Side-chain chemistry at an antibody interface with chorismate mutase

The site on chorismate mutase posed the problem of recognising a largely polar, acidic surface. Its helices and loops offered many carboxylates, some amides and arginines, and a lone phenylalanine. Such polar groups are well solvated, so a binder must compensate for the water it strips from them. All structures and binding effects described here came from computational prediction, and none was measured at the bench.

Target sequence: MSETPNPEEMSLEELRREIEDIDREIVELIARRTYVADTVAAVKDERDLPTTDEGQEERVMERAGENAEQFDVDANLVKAIFRLLIELNKVEQRESR

Starting antibody Fv: VH: EVQLQQSGAELVKAGASVKLSCPASGLTGRIDIAHWVKQRPEQGLEWIGRIILYKRKTKFDPKFQGKATITADTSSNTAYLQLSSLTSEDTAVYYCARMYLLELKYWGQGTTLTVSS VL: DIQMTQSSSSFSVSLGDRVTITCKATEDINDQLAWYQQKPGSAPRLLISGADTLETGVPSRFSGSGSGKDYTLSITSLQTEDVATYYCQQYKKVIFTFGGGTKLEIK

The two are predicted to dock like this:
Amino acid sequence: MSETPNPEEMSLEELRREIEDIDREIVELIARRTYVADTVAAVKDERDLPTTDEGQEERVMERAGENAEQFDVDANLVKAIFRLLIELNKVEQRESR
Amino acid sequence: EVQLQQSGAELVKAGASVKLSCPASGLTGRIDIAHWVKQRPEQGLEWIGRIILYKRKTKFDPKFQGKATITADTSSNTAYLQLSSLTSEDTAVYYCARMYLLELKYWGQGTTLTVSS
Amino acid sequence: DIQMTQSSSSFSVSLGDRVTITCKATEDINDQLAWYQQKPGSAPRLLISGADTLETGVPSRFSGSGSGKDYTLSITSLQTEDVATYYCQQYKKVIFTFGGGTKLEIK
Repeated sequence: MSETPNPEEMSLEELRREIEDIDREIVELIARRTYVADTVAAVKDERDLPTTDEGQEERVMERAGENAEQFDVDANLVKAIFRLLIELNKVEQRESR
Repeated sequence: EVQLQQSGAELVKAGASVKLSCPASGLTGRIDIAHWVKQRPEQGLEWIGRIILYKRKTKFDPKFQGKATITADTSSNTAYLQLSSLTSEDTAVYYCARMYLLELKYWGQGTTLTVSS
Repeated sequence: DIQMTQSSSSFSVSLGDRVTITCKATEDINDQLAWYQQKPGSAPRLLISGADTLETGVPSRFSGSGSGKDYTLSITSLQTEDVATYYCQQYKKVIFTFGGGTKLEIK
């Protein structure tokens, strides 16, 4: 079977399908990230650990920017996306009360 | 499965140039980033640089700027390393590696370059 | 550039030993560190990523630890197939750098 073709060799319809598949994968990863974050919070409660780690959000944001640099994607925009992911986790935690 | 088959050993005269190749197969749907690493006889690993294949965008360790050129052919999933103005210091094994997420997971077998006077 | 230092260039070890290899970065690399094993005549093999995460197929006698600038690779119950040179490498920055390597030799 052939490997995934270079996007430059794909038709417009194939490119649109590829983007749709990527979008679904992004949403699934967001959901998994949320589940993992909720699990971390539950483990900390069970072990009587502080639920807030000052600087942990800062480390996440710093890593996001540095990882964006590795893939040559705009670091500030990727950081903005990760800020929204952090806020999503906070909203879900409040609503699960 | 990912396989990297580097080009064969080279014996080249000082002052000349050489171009090494690293075709890859088995890569699936990921951003392909190829790295080149130098290892002189009985010495450690030195990172040369990398290329993001589809953008043809490179980065180099400052020590190799002006010495090394990295190019790519996306239709064949091949990365190339060109070394210019060869000296005895360029005698080494040259590895290519392909990044998985952020780590150098997939390595070629290495290409031995010998520079003769 | 971030420099990586492995303080010992070689160890003479015995089978069954516990071996600890250290790696120090010139700045905080936030656990973005990999460990590689290289046997003579072969390409390096990725052992550990993220300072402490074993790659699939790596024996559990290998472990990684550390944070900030200081990192270690540990091998418990050393086996003959563990005779190799071990390199640390930071990937915090786009320009990667390796440590100088630590060679294990059985006596």

Numbering is sequential along each chain, and antibody residues are marked heavy-chain or light-chain. Initially, heavy-chain Ile33, Met99 and Leu102 lay against target Phe71, while heavy-chain Ile52, Lys55 and Lys57 met target Asp72. Light-chain residues 91–94 ran along target Glu62, Glu66, Glu69 and Gln70. Each variant was compared with its parent, the best design up to that point.

1. Heavy-chain Met99→Ile + heavy-chain Leu101→Ile + light-chain Phe96→Tyr proved neutral for predicted binding. In CDR-H3, the branched isoleucine at 99 only grazed target Phe71, where methionine had packed; the other edited positions remained marginal. Heavy-chain Ile52 lost its packing on target Asp72, and heavy-chain Arg30 gained a salt bridge to target Glu25. Gains and losses may have cancelled, and the parent was kept.

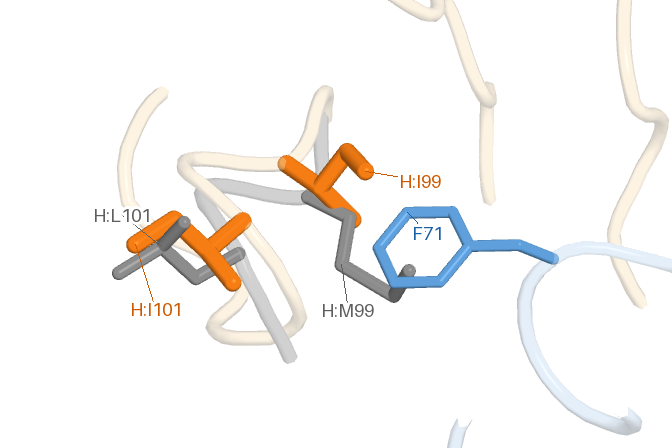
Heavy-chain Met99→Ile + Leu101→Ile beside target Phe71, with old side chains gray, new ones orange and target residues blue. Dashes in these pictures mark polar contacts in a single prediction; the discussion ignores those that don't recur across predictions.

2. With heavy-chain Ile52→Met + heavy-chain Leu102→Phe + light-chain Tyr91→Met, predicted target engagement fell far below the parent's. The original residues had all served the Gln70–Asp72 stretch of the target, the heavy-chain pair by packing and light-chain Tyr91 by a backbone hydrogen bond. The variant could not be placed reliably, so its contacts were unknown and no single edit could be blamed.

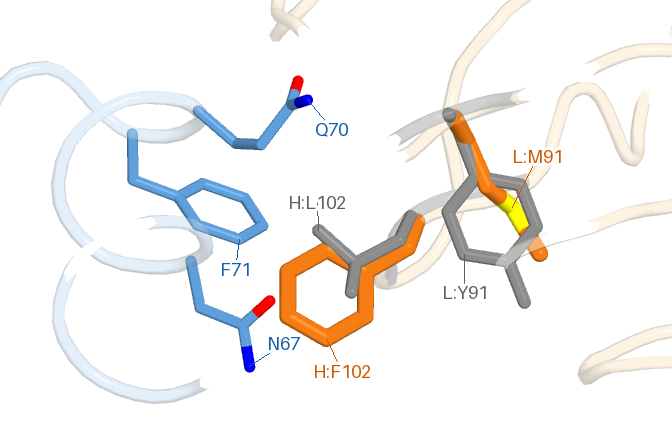
Heavy-chain Leu102→Phe + light-chain Tyr91→Met with target Asn67, Gln70 and Phe71.

3. When heavy-chain Tyr54→His was made, computed binding stayed about level. Neither ring held a consistent target contact from this CDR-H2 position, which probably explained the tolerance. The salt bridge from heavy-chain Arg30 to target Glu25 appeared again, and heavy-chain Gly26 lost its backbone hydrogen bond to target Glu3. The edit was not retained.

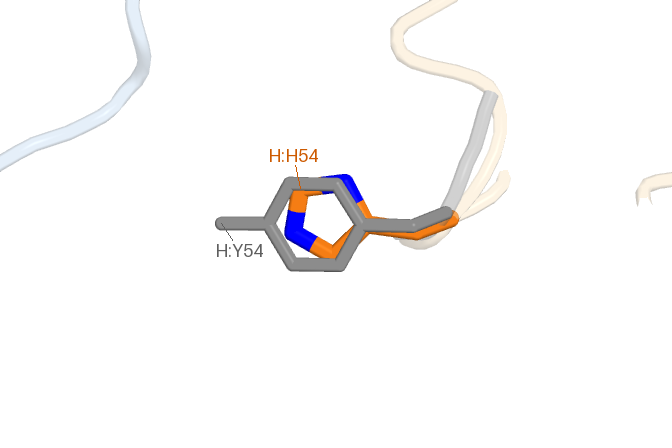
Heavy-chain Tyr54→His, with no target residue near enough to be drawn.

4. Light-chain Asn30→Asp counted as neutral for modelled binding. The CDR-L1 asparagine had brushed target Arg59 and Arg63, whereas aspartate formed a salt bridge and a backbone hydrogen bond with Arg63. The charges matched, but light-chain Gln32 lost its hydrogen bond to target Asn67, which may have offset the gain. The parent stood.

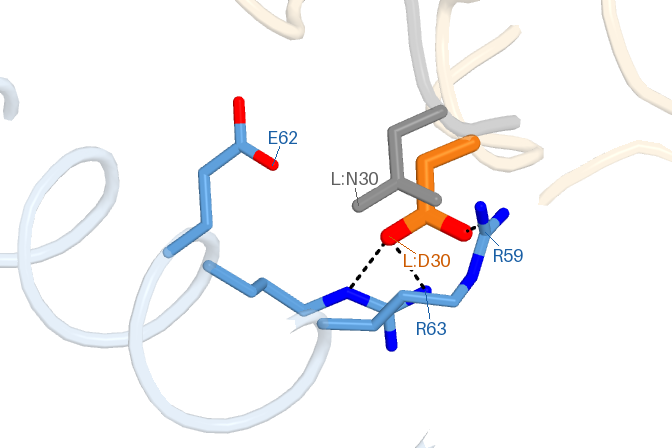
Light-chain Asn30→Asp with target Arg59, Glu62 and Arg63.

5. Under heavy-chain Gly26→Lys + Gly29→Met + Leu101→Pro, predicted engagement improved on the parent's. In CDR-H1, position 26 exchanged its backbone hydrogen bond to target Glu3 for a glancing contact, while position 29 gained a backbone hydrogen bond to target Thr4. Heavy-chain Arg30 paired with target Glu25, and heavy-chain Pro101, like leucine, only skimmed target Phe71. Replacing glycines and adding proline may have stiffened the loops, though the contributions were not separable here. This variant became the parent.

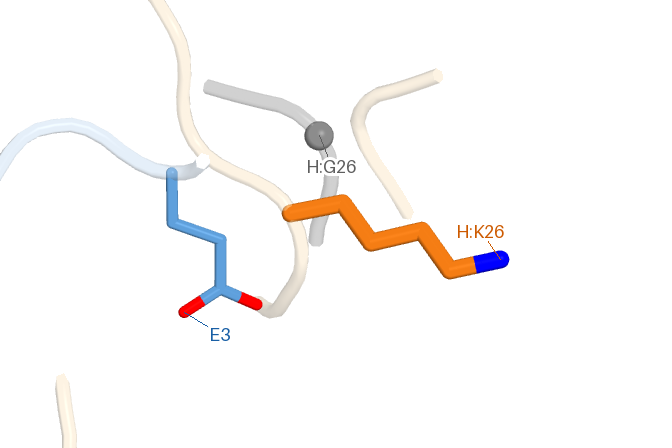
Heavy-chain Gly26→Lys beside target Glu3.

6. On making heavy-chain Lys26→Gly, computed binding went down. The slight contact with target Glu3 vanished, as did the packing of heavy-chain Ile31 on target Phe71 and a hydrogen bond from light-chain Asn30 to target Arg63. New contacts with target Asn6 and Glu8 did not compensate. This isolated reversion suggested that lysine helped position the binder, through charge or loop conformation, and it was kept.

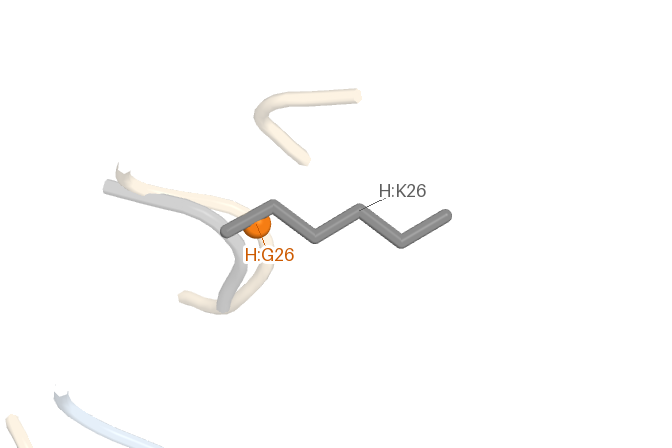
Heavy-chain Lys26→Gly, with the old binder superposed on the new pose and no target residue close enough to show.

7. Light-chain Lys92→Met was neither a gain nor a loss for predicted binding. The CDR-L3 lysine had formed salt bridges with target Glu62 and Glu66; methionine preserved only the packing on Glu66. Framework heavy-chain Thr74 gained a hydrogen bond to target Glu8. The ion pairs apparently contributed little net benefit, as is common near solvent. The parent was unchanged.

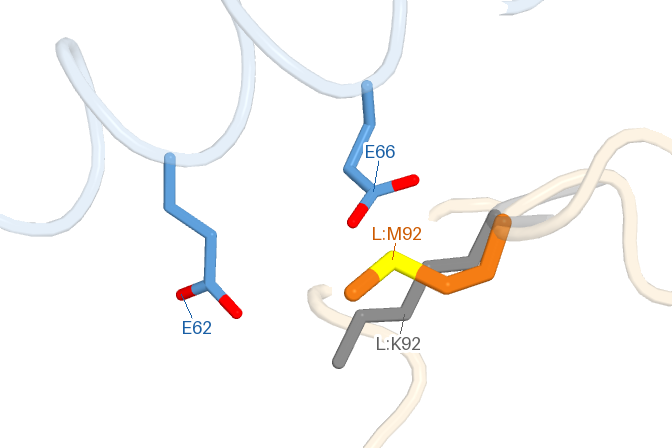
Light-chain Lys92→Met with target Glu62 and Glu66.

8. For heavy-chain Ile33→Val, modelled engagement was comparable to the parent's. Valine, shorter by a carbon, still packed on target Phe71, so either branched hydrocarbon seemed to suit the ring. Small gains at target Thr4, Glu8 and Asn67 accompanied lost packing between heavy-chain Lys57 and target Asp72. Isoleucine was retained.

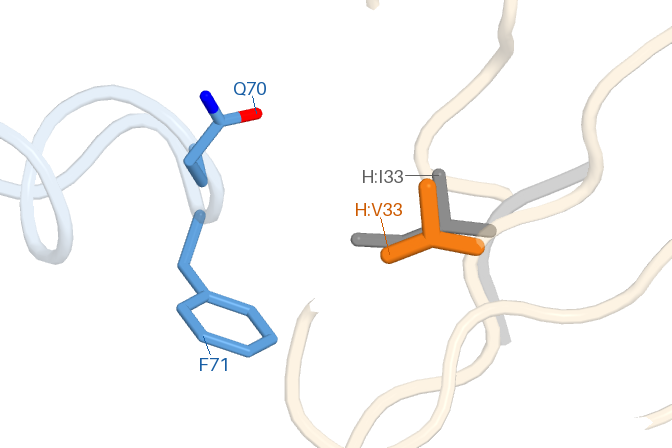
Heavy-chain Ile33→Val with target Gln70 and Phe71.

9. When light-chain Asn30→Tyr was introduced, predicted binding held roughly steady. In this parent, asparagine hydrogen-bonded to target Arg63; tyrosine instead packed on and hydrogen-bonded to target Glu62. One helical partner had seemingly been traded for another. Added heavy-chain hydrogen bonds to target Thr4 and Glu8 brought no clear advantage, and the variant was set aside.

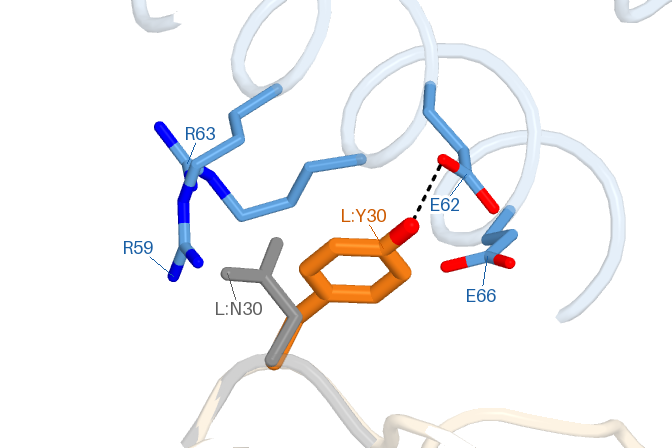
Light-chain Asn30→Tyr with target Arg59, Glu62, Arg63 and Glu66.

10. Heavy-chain Lys57→Thr + heavy-chain Leu102→Thr + light-chain Gln32→Ser amounted to a loss for computed binding. The threonines gave up, respectively, the salt bridge and packing at target Asp72 and the packing on target Gln70 and Phe71. Light-chain Ser32 gained a hydrogen bond to target Glu66, while light-chain Asn30 shifted from target Arg63 to Glu62. Short polar groups probably covered the Gln70–Asp72 stretch poorly, although no edit was tested alone. The parent remained.

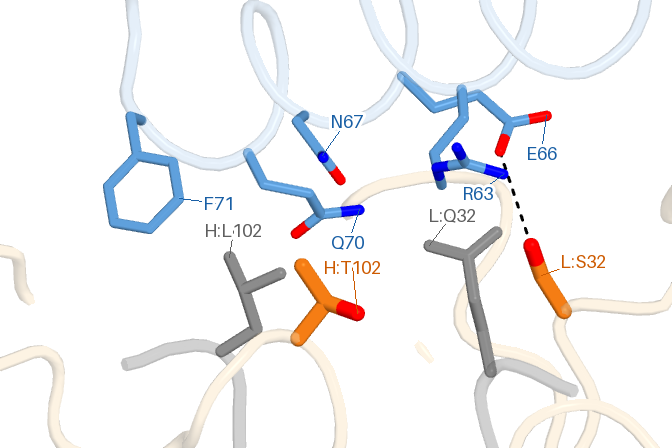
Heavy-chain Leu102→Thr + light-chain Gln32→Ser with target Arg63, Glu66, Asn67, Gln70 and Phe71.

11. With heavy-chain Leu27→Met + light-chain Asn30→Phe + light-chain Val94→Thr, predicted engagement was reduced. Heavy-chain position 27 stayed peripheral to the target's N-terminus, and light-chain Thr94 kept valine's packing on target Glu69 and Gln70. Light-chain Phe30 lost the hydrogen bonding to target Arg63 and found no lasting partner, while light-chain Lys92 lost its salt bridge to target Glu62. These losses may have outweighed heavy-chain gains at target Phe71 and Glu8. None of the edits was kept.

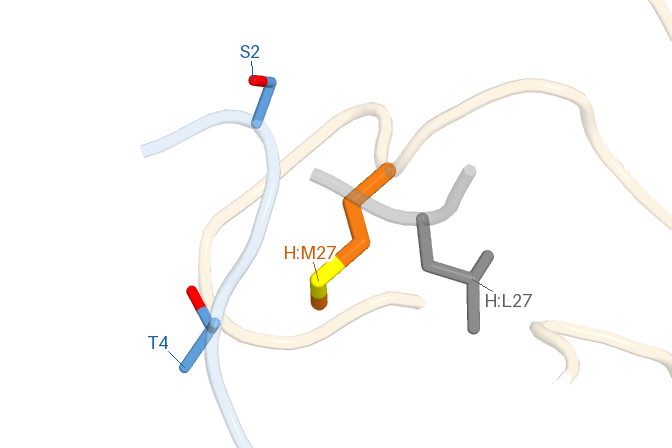
Heavy-chain Leu27→Met with target Ser2 and Thr4.

12. After heavy-chain Lys26→Asp, modelled binding declined. Aspartate made no persistent target contact and, as with glycine, the heavy-chain Ile31 contact with target Phe71 and the light-chain Asn30 bond to target Arg63 disappeared. Heavy-chain Ile52 also left target Asp72. Repulsion from target Glu3 was plausible, but since uncharged glycine also fared worse, losing lysine was the simpler explanation. Lysine stayed.

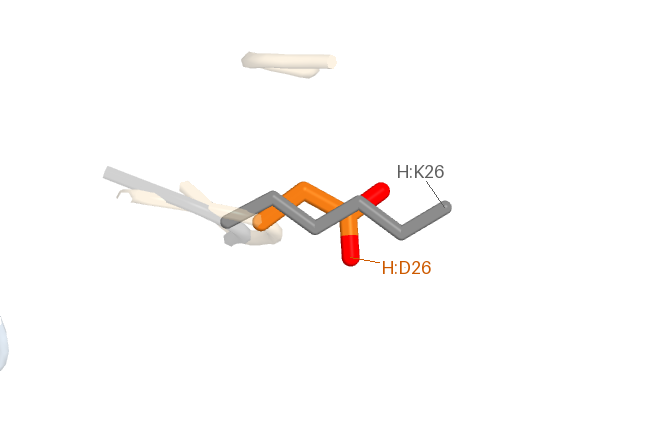
Heavy-chain Lys26→Asp, with the old binder overlaid on the new pose and no target residue within drawing range.

13. Light-chain Phe96→Thr represented a gain for predicted binding. The CDR-L3 phenylalanine had only grazed target Gln70, and threonine had no regular target contact. The hydrogen bond gained between heavy-chain Thr74 and target Glu8 had also appeared in neutral variants, so the contacts did not explain the result. Removing bulk may have let neighbouring loops settle. The edit was carried forward.

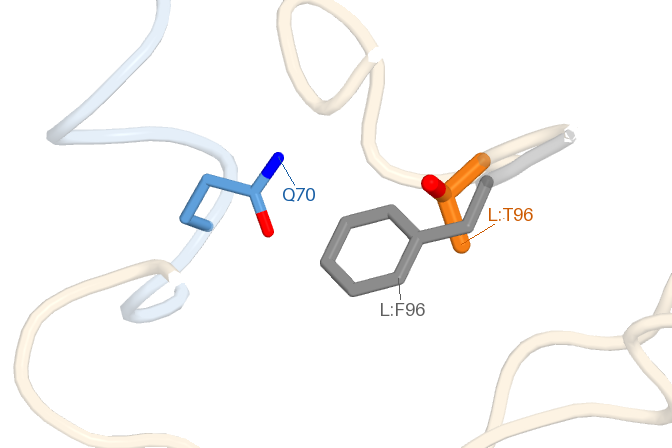
Light-chain Phe96→Thr beside target Gln70.

14. Under light-chain Asn30→Leu, computed engagement rose above the parent's. Asparagine, by now hydrogen-bonded to and packed on target Arg59, gave way to a leucine lying against target Glu62 and Arg63. Light-chain Gln32 gained a hydrogen bond to target Asn67, and heavy-chain Lys26 a backbone hydrogen bond to target Glu3. Leucine probably fitted the hydrocarbon stems of the charged residues better than the polar or aromatic groups tried on earlier parents. This became the parent.

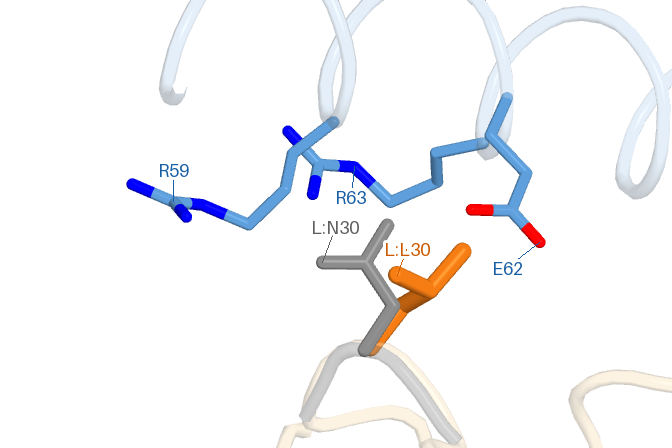
Light-chain Asn30→Leu with target Arg59, Glu62 and Arg63.

15. When heavy-chain Ile52→Val + heavy-chain Pro101→Met + light-chain Leu30→Asn was made, predicted binding dropped. Valine scarcely reached target Asp72, methionine lost proline's light touch on target Phe71, and asparagine gave up the packing on target Glu62 and Arg63. Light-chain Gln32 lost its hold on target Arg63 and Asn67, as did heavy-chain Lys26 on target Glu3. Undoing the leucine edit probably contributed, leaving the heavy-chain edits' share uncertain. The parent was retained.

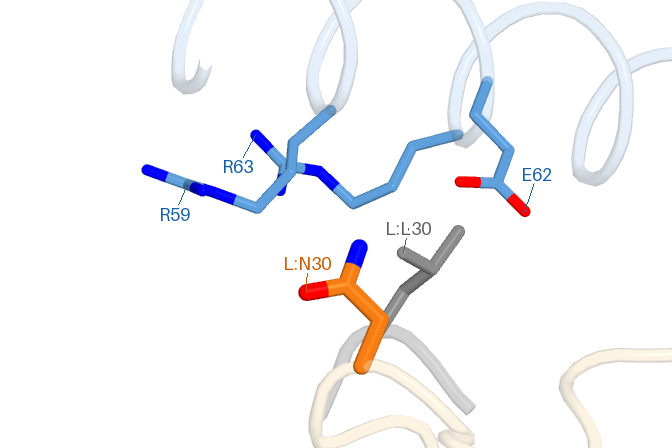
Light-chain Leu30→Asn with target Arg59, Glu62 and Arg63.

16. Heavy-chain Met29→Gly + light-chain Leu30→Asn + light-chain Gln32→Lys registered as a loss for modelled binding. Backbone hydrogen bonds from heavy-chain residues 26–29 to target Glu3 and Thr4 disappeared, consistent with glycine loosening CDR-H1. Light-chain Asn30 and Lys32 only skimmed the target helix, forfeiting the packing on Glu62 and Arg63 and the hydrogen bond to Asn67. Both regions lost contact, so the cost could not be apportioned, and the edits were discarded.

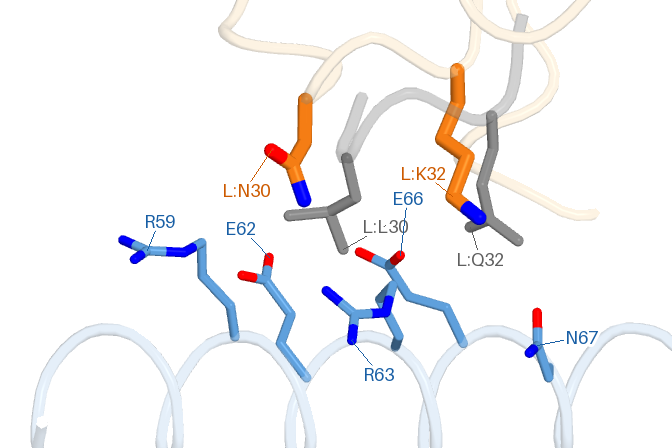
Light-chain Leu30→Asn + Gln32→Lys with target Arg59, Glu62, Arg63, Glu66 and Asn67.

The best design was variant 14, which carried heavy-chain Gly26→Lys + Gly29→Met + Leu101→Pro and light-chain Asn30→Leu + Phe96→Thr. Its predicted binding was far better than that of the starting Fv, and its interface was modelled with confidence.

Final sequence: VH: EVQLQQSGAELVKAGASVKLSCPASKLTMRIDIAHWVKQRPEQGLEWIGRIILYKRKTKFDPKFQGKATITADTSSNTAYLQLSSLTSEDTAVYYCARMYPLELKYWGQGTTLTVSS VL: DIQMTQSSSSFSVSLGDRVTITCKATEDILDQLAWYQQKPGSAPRLLISGADTLETGVPSRFSGSGSGKDYTLSITSLQTEDVATYYCQQYKKVITTFGGGTKLEIK

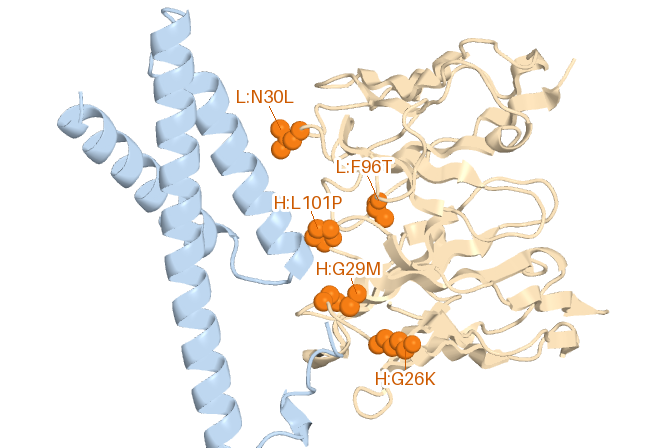
The whole final complex, with the target pale blue, the binder pale orange and side chains differing from the start as orange spheres.

Overall, the predictions favoured aliphatic cover for target Gln70 and Phe71, supplied by heavy-chain Ile31, Ile33 (or valine), Met99 and Leu102 and by light-chain Val94, with light-chain backbone hydrogen bonds to Gln70. Target Asp72 was met by heavy-chain Ile52 and the positive charges of Lys55 and Lys57. Target Glu3 and Thr4 were held by the CDR-H1 backbone, with lysine preferred at heavy-chain 26 and methionine retained at 29, while heavy-chain Arg30 and Arg56 paired with target Glu25 and Glu8. Along the helix, the predictions favoured leucine at light-chain 30, beside light-chain Gln32 bonded to target Asn67, and the small threonine at light-chain 96; charge at light-chain 92 was dispensable. They argued against glycine or aspartate at heavy-chain 26 and, less certainly because those edits came in groups, against glycine at heavy-chain 29 and against shortening or reshaping several side chains around target Gln70–Asp72 at once.